The target was a nuclear transport factor 2 family protein from Mycobacteriales.

Target sequence: MSFDRNDFDSFWEDWLEINREAERRGDWGILADFYDEDATYGYTYAADDQYMNVGREEIRAGVLGLEMLGFQGWTYPYQSVIFDEKTGQAFGFWRQLTTFDGPNGTPYEIPGIGGSWFQYSGKRSWSWQRDMFDPGVAATTMMEIIKDGNNSPELDERMTIIAAGNIEYHSSLEDMRAPLWPVPRILH

Starting nanobody, numbered sequentially along the chain: QVQLQESGGGLVQPGGSLRLSCAASGSTFRIARMGWYRQAPGKQRELVAAIFSDGITNYADSVKGRFTISRDNAKNTVYLQMNSLKPEDTAVYYCTANPDGSLRAYWGQGTQVTVSS

This is the structural model for those sequences.
């Protein structure tokens, strides 16, 4: 079964618009309505630490809520999107722009290529998402931002909660509540 | 795996001093940040002080001027000198360490500091 390119392109424009609104508000929870009720959202935090939300409400509270604590005003502009009409899979490539002053008065940007791998449902929603980024680069940059005095109470709280590693959405690979790989490998 | 062991807690009179120590051991790479958090009964855990491998420090406003954090990189050991202690400083103090390239922290089991009024 194939997917309609024009339908996806229209959905993608709505996705970009709601992302701009979430960033403007500092409230990423409003993105949750773009996910299926049973959608999954995951990524790798570290070698022994995987993250997974199962269902729209966990996505709202977890990755779009707690994980974004302290990031009010940050933006994630997409550079490109690739869509496969045959499978309905998309990959959106984004940057991470902070609100903090970097060298020469330009805002700090977390360097590196970030991206989100999605399954389009065909019904103007995401069935699953997996984020891919370099956690080492992100962590190093965040530590430099904090070391330069650009932290906040909210960011400190987020770092404490997430870094503890004991919250309900984190697990070892063996104990994940949904597969990290949402599709089968390609057999040849 | 990084293991953290705190020591130096105890009971002290208001105005007194204590020195906490925390040694990190185990198979790890460089530790970018070490620090201390505290948790009083019925309160959330809060940052007290942190120190980076290059010696830059961060302090909570409530402890500035009274507490001094220091670090021995060769021993992967962090110290917290606590002077002018107040009853409000009573808490369990937890050592933390962030390895280079990770926002995840390793945590000690905590050491009790009690400042009796």
């Amino acid at each position: 079964m194939s997917f309609d390119r024009n339908d996806f392109d229209s959905f993608w424009e709505d996705w970009l618009e709601i992302n701009r609104e979430a960033e403007r508000r500092g409230d990423w929870g409003i993105l949750a309505d773009f996910y299926d009720e049973d959608a999954t959202y995951g990524y790798t935090y570290a070698a022994d630490d995987q993250y997974m939300n199962v269902g729209r409400e966990e996505i709202r509270a977890g990755v779009l809520g707690l994980e974004m604590l302290g990031f009010q005003g940050w933006t994630y502009p997409y550079q490109s999107v690739i869509f496969d009409e045959k499978t309905g899979q998309a990959f959106g490539f984004w940057r991470q722009l902070t609100t903090f002053d970097g060298p020469n008065g330009t805002p700090y940007e977390i360097p590196g290529i970030g991206g989100s791998w999605f399954q389009y449902s065909g019904k103007r929603s995401w069935s699953w998402q997996r984020d891919m980024f370099d956690p080492g680069v992100a962590a190093t940059t965040m530590m430099e931002i904090i070391k330069d005095g650009n932290n906040s109470p909210e960011l400190d709280e987020r770092m404490t909660i997430i870094a503890a590693g004991n919250i309900e959405y984190h697990s070892s690979l063996e104990d994940m509540r949904a597969p990290l790989w949402p599709v089968p490998r390609i057999l040849h | 795996q990084v293991q953290l062991q705190e020591s130096g807690g105890g009971l002290v009179q208001p105005g007194g001093s204590l020195r906490l120590s925390c040694a990190a051991s185990g198979s790890t790479f460089r530790i970018a940040r070490m620090g201390w958090y505290r948790q009083a009964p019925g309160k959330q855990r809060e940052l007290v002080a942190a120190i980076f491998s290059d010696g830059i420090t961060n302090y909570a406003d409530s402890v500035k001027g009274r507490f001094t954090i220091s670090r021995d990189n060769a021993k992967n050991t962090v110290y917290l000198q606590m002077n002018s202690l107040k009853p409000e400083d009573t808490a369990v103090y937890y050592c933390t360490a962030n390895p280079d390239g990770s926002l995840r922290a390793y945590w000690g089991q905590g050491t009790q500091v009690t400042v009796s009024s």

None of these binders was made or assayed; all structures and binding effects are predictions.

The I56V/S102D variant was predicted to bind far more strongly than the starting nanobody. In CDR2, the smaller V56 still packed against target K147, while D102 in CDR3 only grazed target A139. The clearest gain lay nearby, where binder R104, already paired with target D49, formed another salt bridge to D48. Neither substitution could be credited alone, and both were carried into the working design.

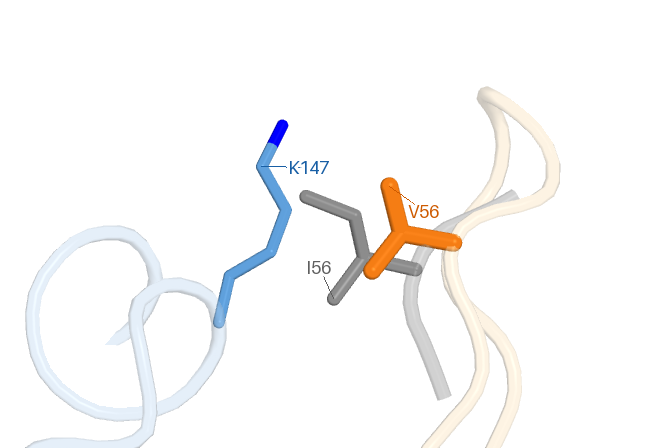
I56V beside target K147, with the old side chain in gray, the new one in orange and target residues in blue. Here and below, any dashes link polar atoms that lie close in one sampled model; the description keeps to bonds found in a majority of the models.

At first assessment, V56I with N98Y and R104K seemed to hurt predicted binding badly. No reliable pose emerged. In the working design, CDR3 residue N98 lay against target M143, and R104 bridged target D48 and D49. Isoleucine had already been accommodated at 56, so suspicion fell on the bulky tyrosine or on the lysine, which keeps the charge but offers fewer hydrogen bonds than arginine.

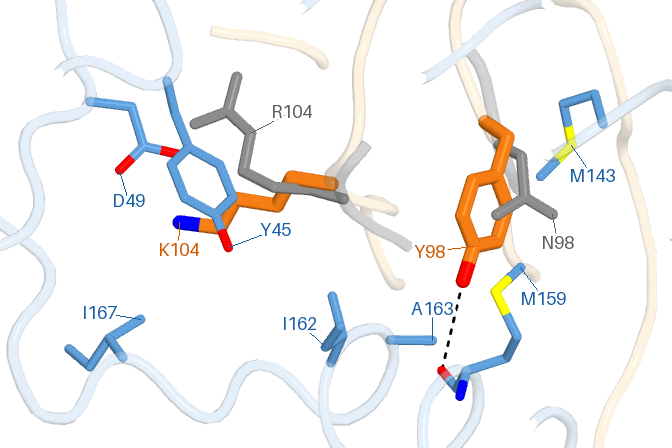
R104K and N98Y, with target residues including Y45, D49 and M143.

It appeared that R33L with F52W left predicted affinity lower. In CDR1, R33 had packed against target M143, whereas the shorter leucine made no lasting contact. In CDR2, W52 retained target K147 but exchanged I146 for M143. The lost reach at 33 was a plausible cause, though it was not isolated.

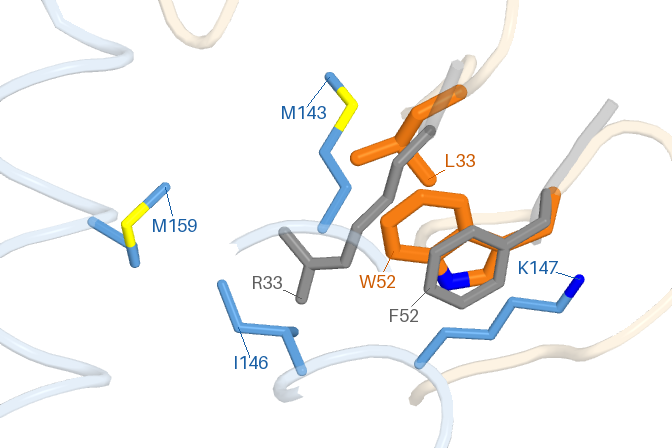
F52W and R33L near target M143, I146 and K147.

The binder was next changed by A32L, F52L and G101R, and a severe impairment of predicted binding followed. The complex could not be modelled with confidence. Leucine removed the aromatic ring that had rested on target I146 and K147. Binder A32 had only brushed target M143, and G101 had skimmed the target helix from P135 to T140, where a long arginine may have lacked room.

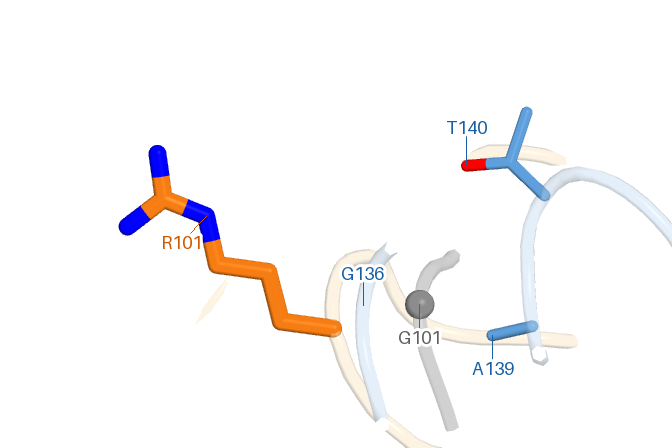
G101R beside target G136, A139 and T140.

With F52W, D102R and L103F, computed affinity was diminished relative to the working design. Binder R102 formed a salt bridge with target D48, but R104 lost its own bridge to that residue and its packing on target Y45. F103 kept target A139 and M142 and reached R158, giving up Y45 and A138, while W52 added target M143. The new arginine thus seemed to take over an existing partner without adding one.

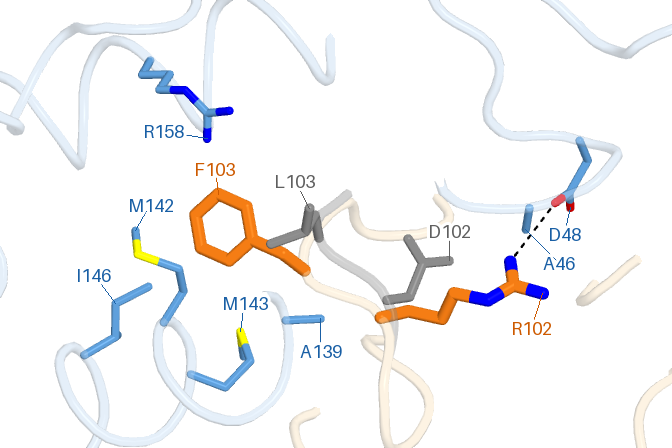
L103F and D102R, with target residues including D48, A139, M142 and R158.

The A32R/D100P/G101R variant was expected to bind much less strongly. It had no dependable pose. All three original residues had touched the target only lightly, binder A32 at M143 and both D100 and G101 at T140. Introducing proline and removing glycine both restrict a backbone, so CDR3 may have lost a shape it needed.

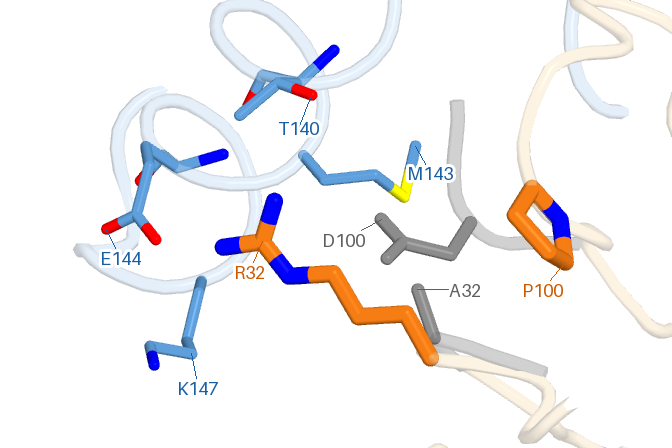
A32R and D100P overlaid on the working design's pose, near target T140, M143 and E144.

In the modelling, R33N with G101S seemed to weaken binding greatly. The binder's placement became uncertain. Asparagine lacks the long aliphatic stem with which arginine can lie against a methionine such as target M143. Even serine might have crowded the close approach of position 101 to the target helix.

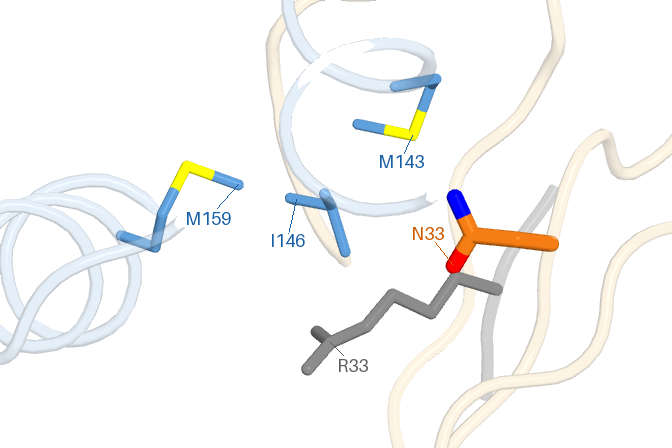
R33N near target M143, I146 and M159.

R33N together with D54Q appeared to leave computed affinity far lower. Again no convincing pose was found. Besides shortening residue 33, this variant removed the charge with which D54 in CDR2 formed a salt bridge to target K147. Because R33N was shared with the preceding variant, the cost of neutralizing D54 remained unknown.

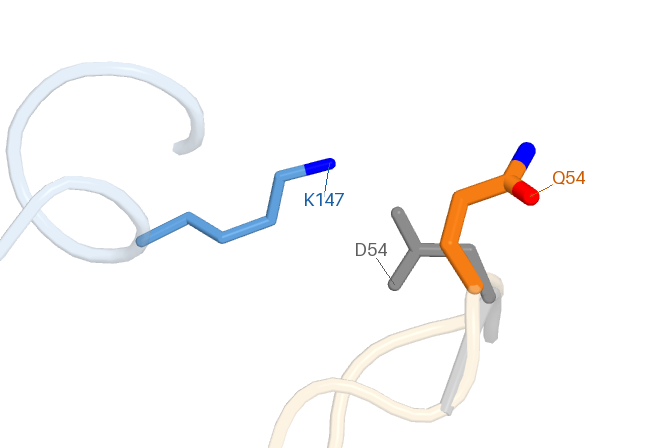
D54Q overlaid on the working design's pose, beside target K147.

Changing the binder by R33Y and D102S brought a large predicted impairment. The binding mode was unresolved. Serine at 102 merely restored the starting residue at a marginal contact with target A139, making the tyrosine the likelier cause. Its rigid ring may have been a poor replacement for a flexible arginine against target M143.

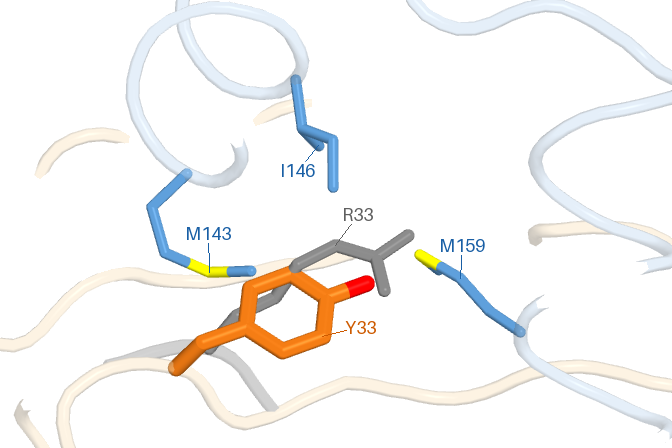
R33Y near target M143, I146 and M159.

For G101S with L103M, predicted affinity fell far below that of the working design. Binder S101 grazed target G136 and A139 but no longer P135 or T140. M103 kept target Y45, A138 and A139, yet traded M142 for P135. The loop tip seemed to have settled differently on the helix, although either substitution could have moved it.

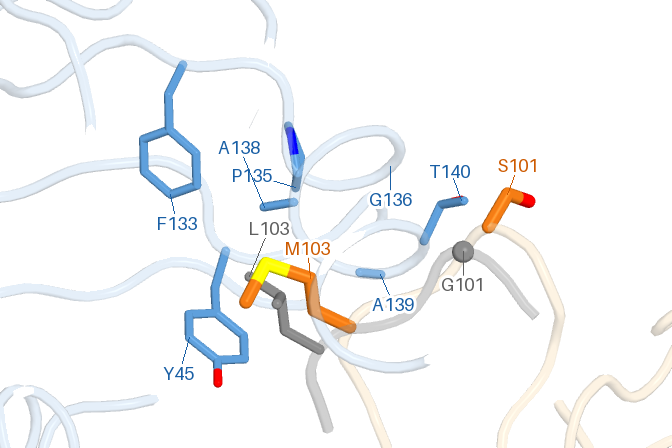
L103M and G101S, with target residues including Y45, P135, G136 and A139.

The F52M/N98W variant was predicted to bind far more weakly. No trustworthy complex was obtained. Methionine took away the flat ring that had covered target I146 and K147, and tryptophan put a very large side chain where the compact N98 had met target M143. Lost packing and crowding were both possible explanations.

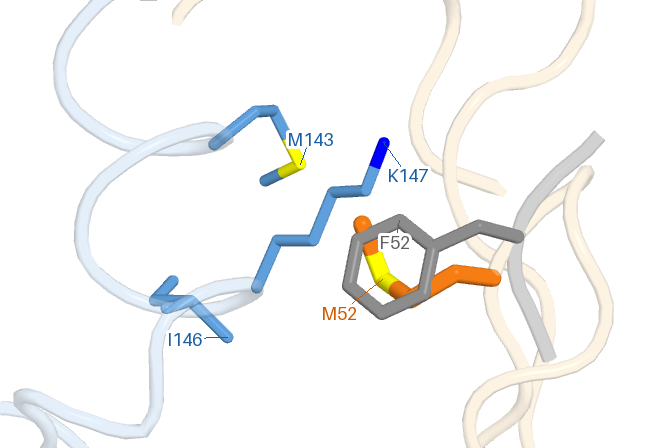
F52M near target M143, I146 and K147.

On evaluation, N98V with R104H and A105F seemed to damage predicted binding severely. The pose shifted, and F105 in CDR3 packed on target M159, I162 and A163. However, V98 only brushed target M143, and H104, shorter than arginine and largely uncharged, lost the contacts with target Y45, D48 and D49. Added hydrophobic contact apparently did not compensate.

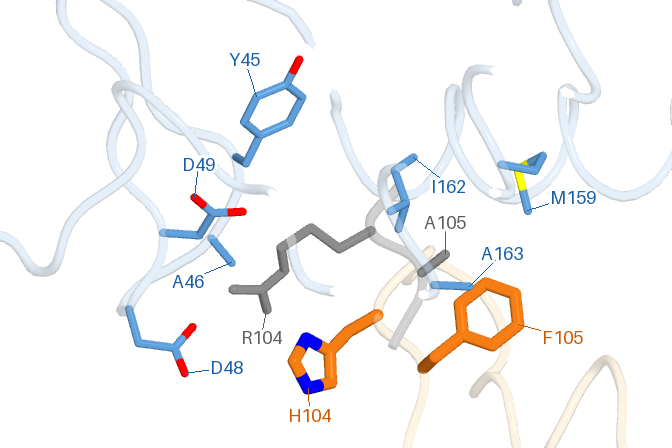
R104H and A105F, with target residues including D48, D49, M159 and I162.

It appeared that N58K with P99L left predicted affinity higher. In CDR2, N58 had scarcely reached the target, but the longer lysine packed on target K147 and hydrogen-bonded to its backbone. L99 made no lasting contact, though removing proline may have relaxed CDR3. Binder A105 gained a backbone-to-backbone hydrogen bond with target A163, while R104 left target Y45. Both substitutions joined the working design, their separate contributions unresolved.

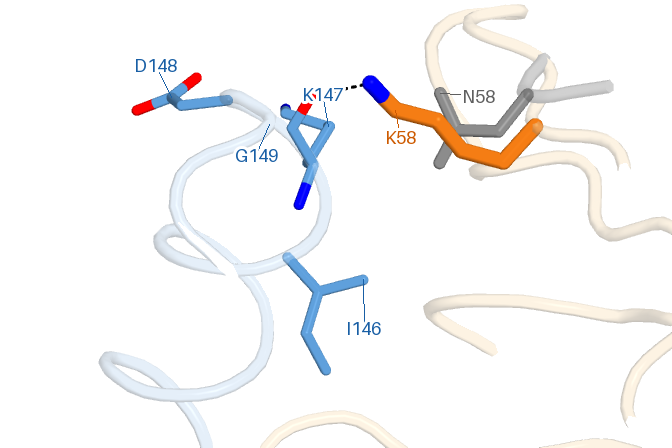
N58K near target I146, K147, D148 and G149.

The substitutions G101Y and L103M were followed by a steep decline in computed binding. Binder L103 had by now been packing against target A139, M142, M143, M159 and I162. Methionine kept only A139 of these and lay toward target Y45, P135 and A138, while Y101 rested on target G136. Binder A105 lost its hold on target A163, as did framework W107 on target A164, suggesting that the disturbance had spread along the loop.

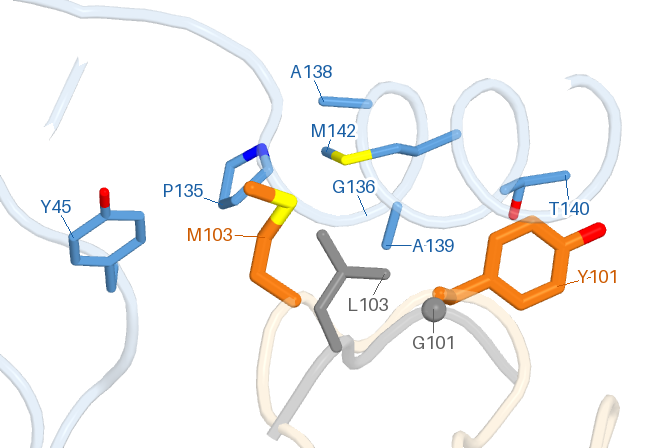
L103M and G101Y, with target residues including Y45, P135, G136 and M142.

With N98R and D102G, expected affinity was sharply diminished from that of the working design. The binder could not be placed reliably. Arginine may have been too large for the site of N98 against target M143, as suspected for tyrosine and tryptophan. D102 had made only glancing contacts, but glycine could have loosened the loop.

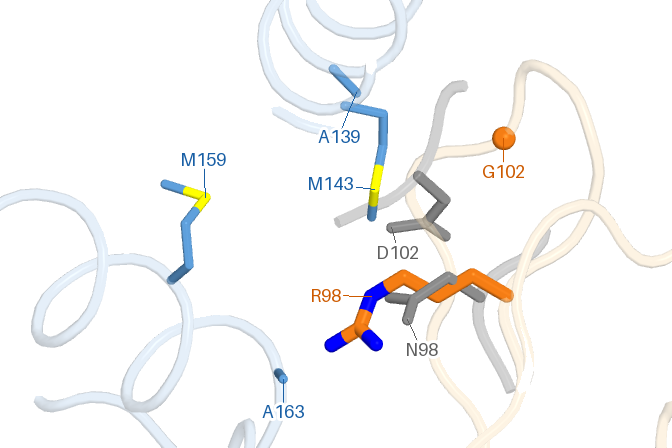
N98R and D102G overlaid on the working design's pose, near target A139, M143 and M159.

The F52L/K58H variant was predicted to bind much less strongly. Its pose was indeterminate. Both original residues had packed against target K147, and K58 had also hydrogen-bonded to its backbone. Losing the ring at 52 and the reach at 58 may have undermined CDR2's grip on that lysine.

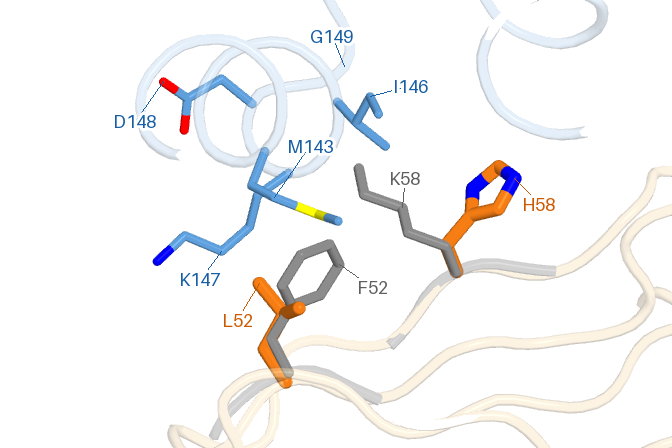
K58H and F52L overlaid on the working design's pose, near target M143, I146 and K147.

When modelled, F29S with A32V and F52W seemed to help binding. W52 packed on target I146 and K147, where phenylalanine had met M143 and K147, and the backbone of binder G101 gained a hydrogen bond to target T140. CDR1 positions 29 and 32 made no steady contact before or after, so the contacts did not explain any part they played. F52W had also occurred in two variants predicted to be weaker, and could not take the credit alone. All three substitutions were kept.

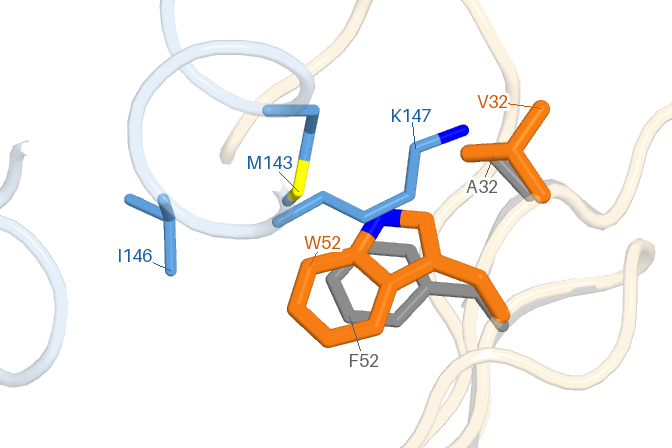
F52W and A32V near target M143, I146 and K147.

This variant was the best overall, with a confidently modelled interface and far stronger predicted binding than the starting nanobody. It carried F29S, A32V, F52W, I56V, N58K, P99L and S102D.

Final sequence: QVQLQESGGGLVQPGGSLRLSCAASGSTSRIVRMGWYRQAPGKQRELVAAIWSDGVTKYADSVKGRFTISRDNAKNTVYLQMNSLKPEDTAVYYCTANLDGDLRAYWGQGTQVTVSS

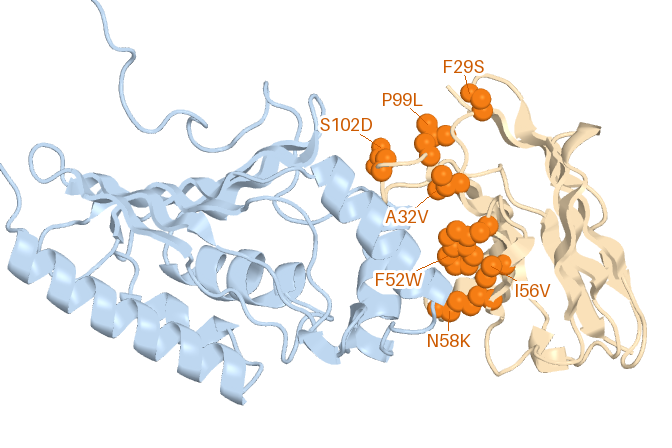
The final complex, with the target in pale blue, the binder in pale orange and side chains that differ from the start as orange spheres.

The predictions favored a binder that covered the target's helical surface with nonpolar side chains and paired with nearby charges. At the center, binder L103 packed on target A139, M142, M143, M159 and I162, with a long R33 and a compact N98 also against M143. Around target K147, the favored arrangement was an aromatic residue at binder position 52, a small aliphatic one at 56 and an acid at 54. Binder K58 ended in a salt bridge with target D156, and R104 in one with target D48.

Close approaches suited small residues and hydrogen bonds. Binder D100 and the backbone of G101 bonded to target T140, and A105 met the backbone of target A163. The framework contributed too, with Y37 on target T160 and W107 on target A163 and A164.

The predictions disfavored variants that replaced R33, G101, L103 or R104, put bulky residues at 98, or removed the ring at 52. Since every substitution came with others, these were patterns across variants and not isolated effects. A new contact was generally not favored when it came at the expense of established packing or salt bridges.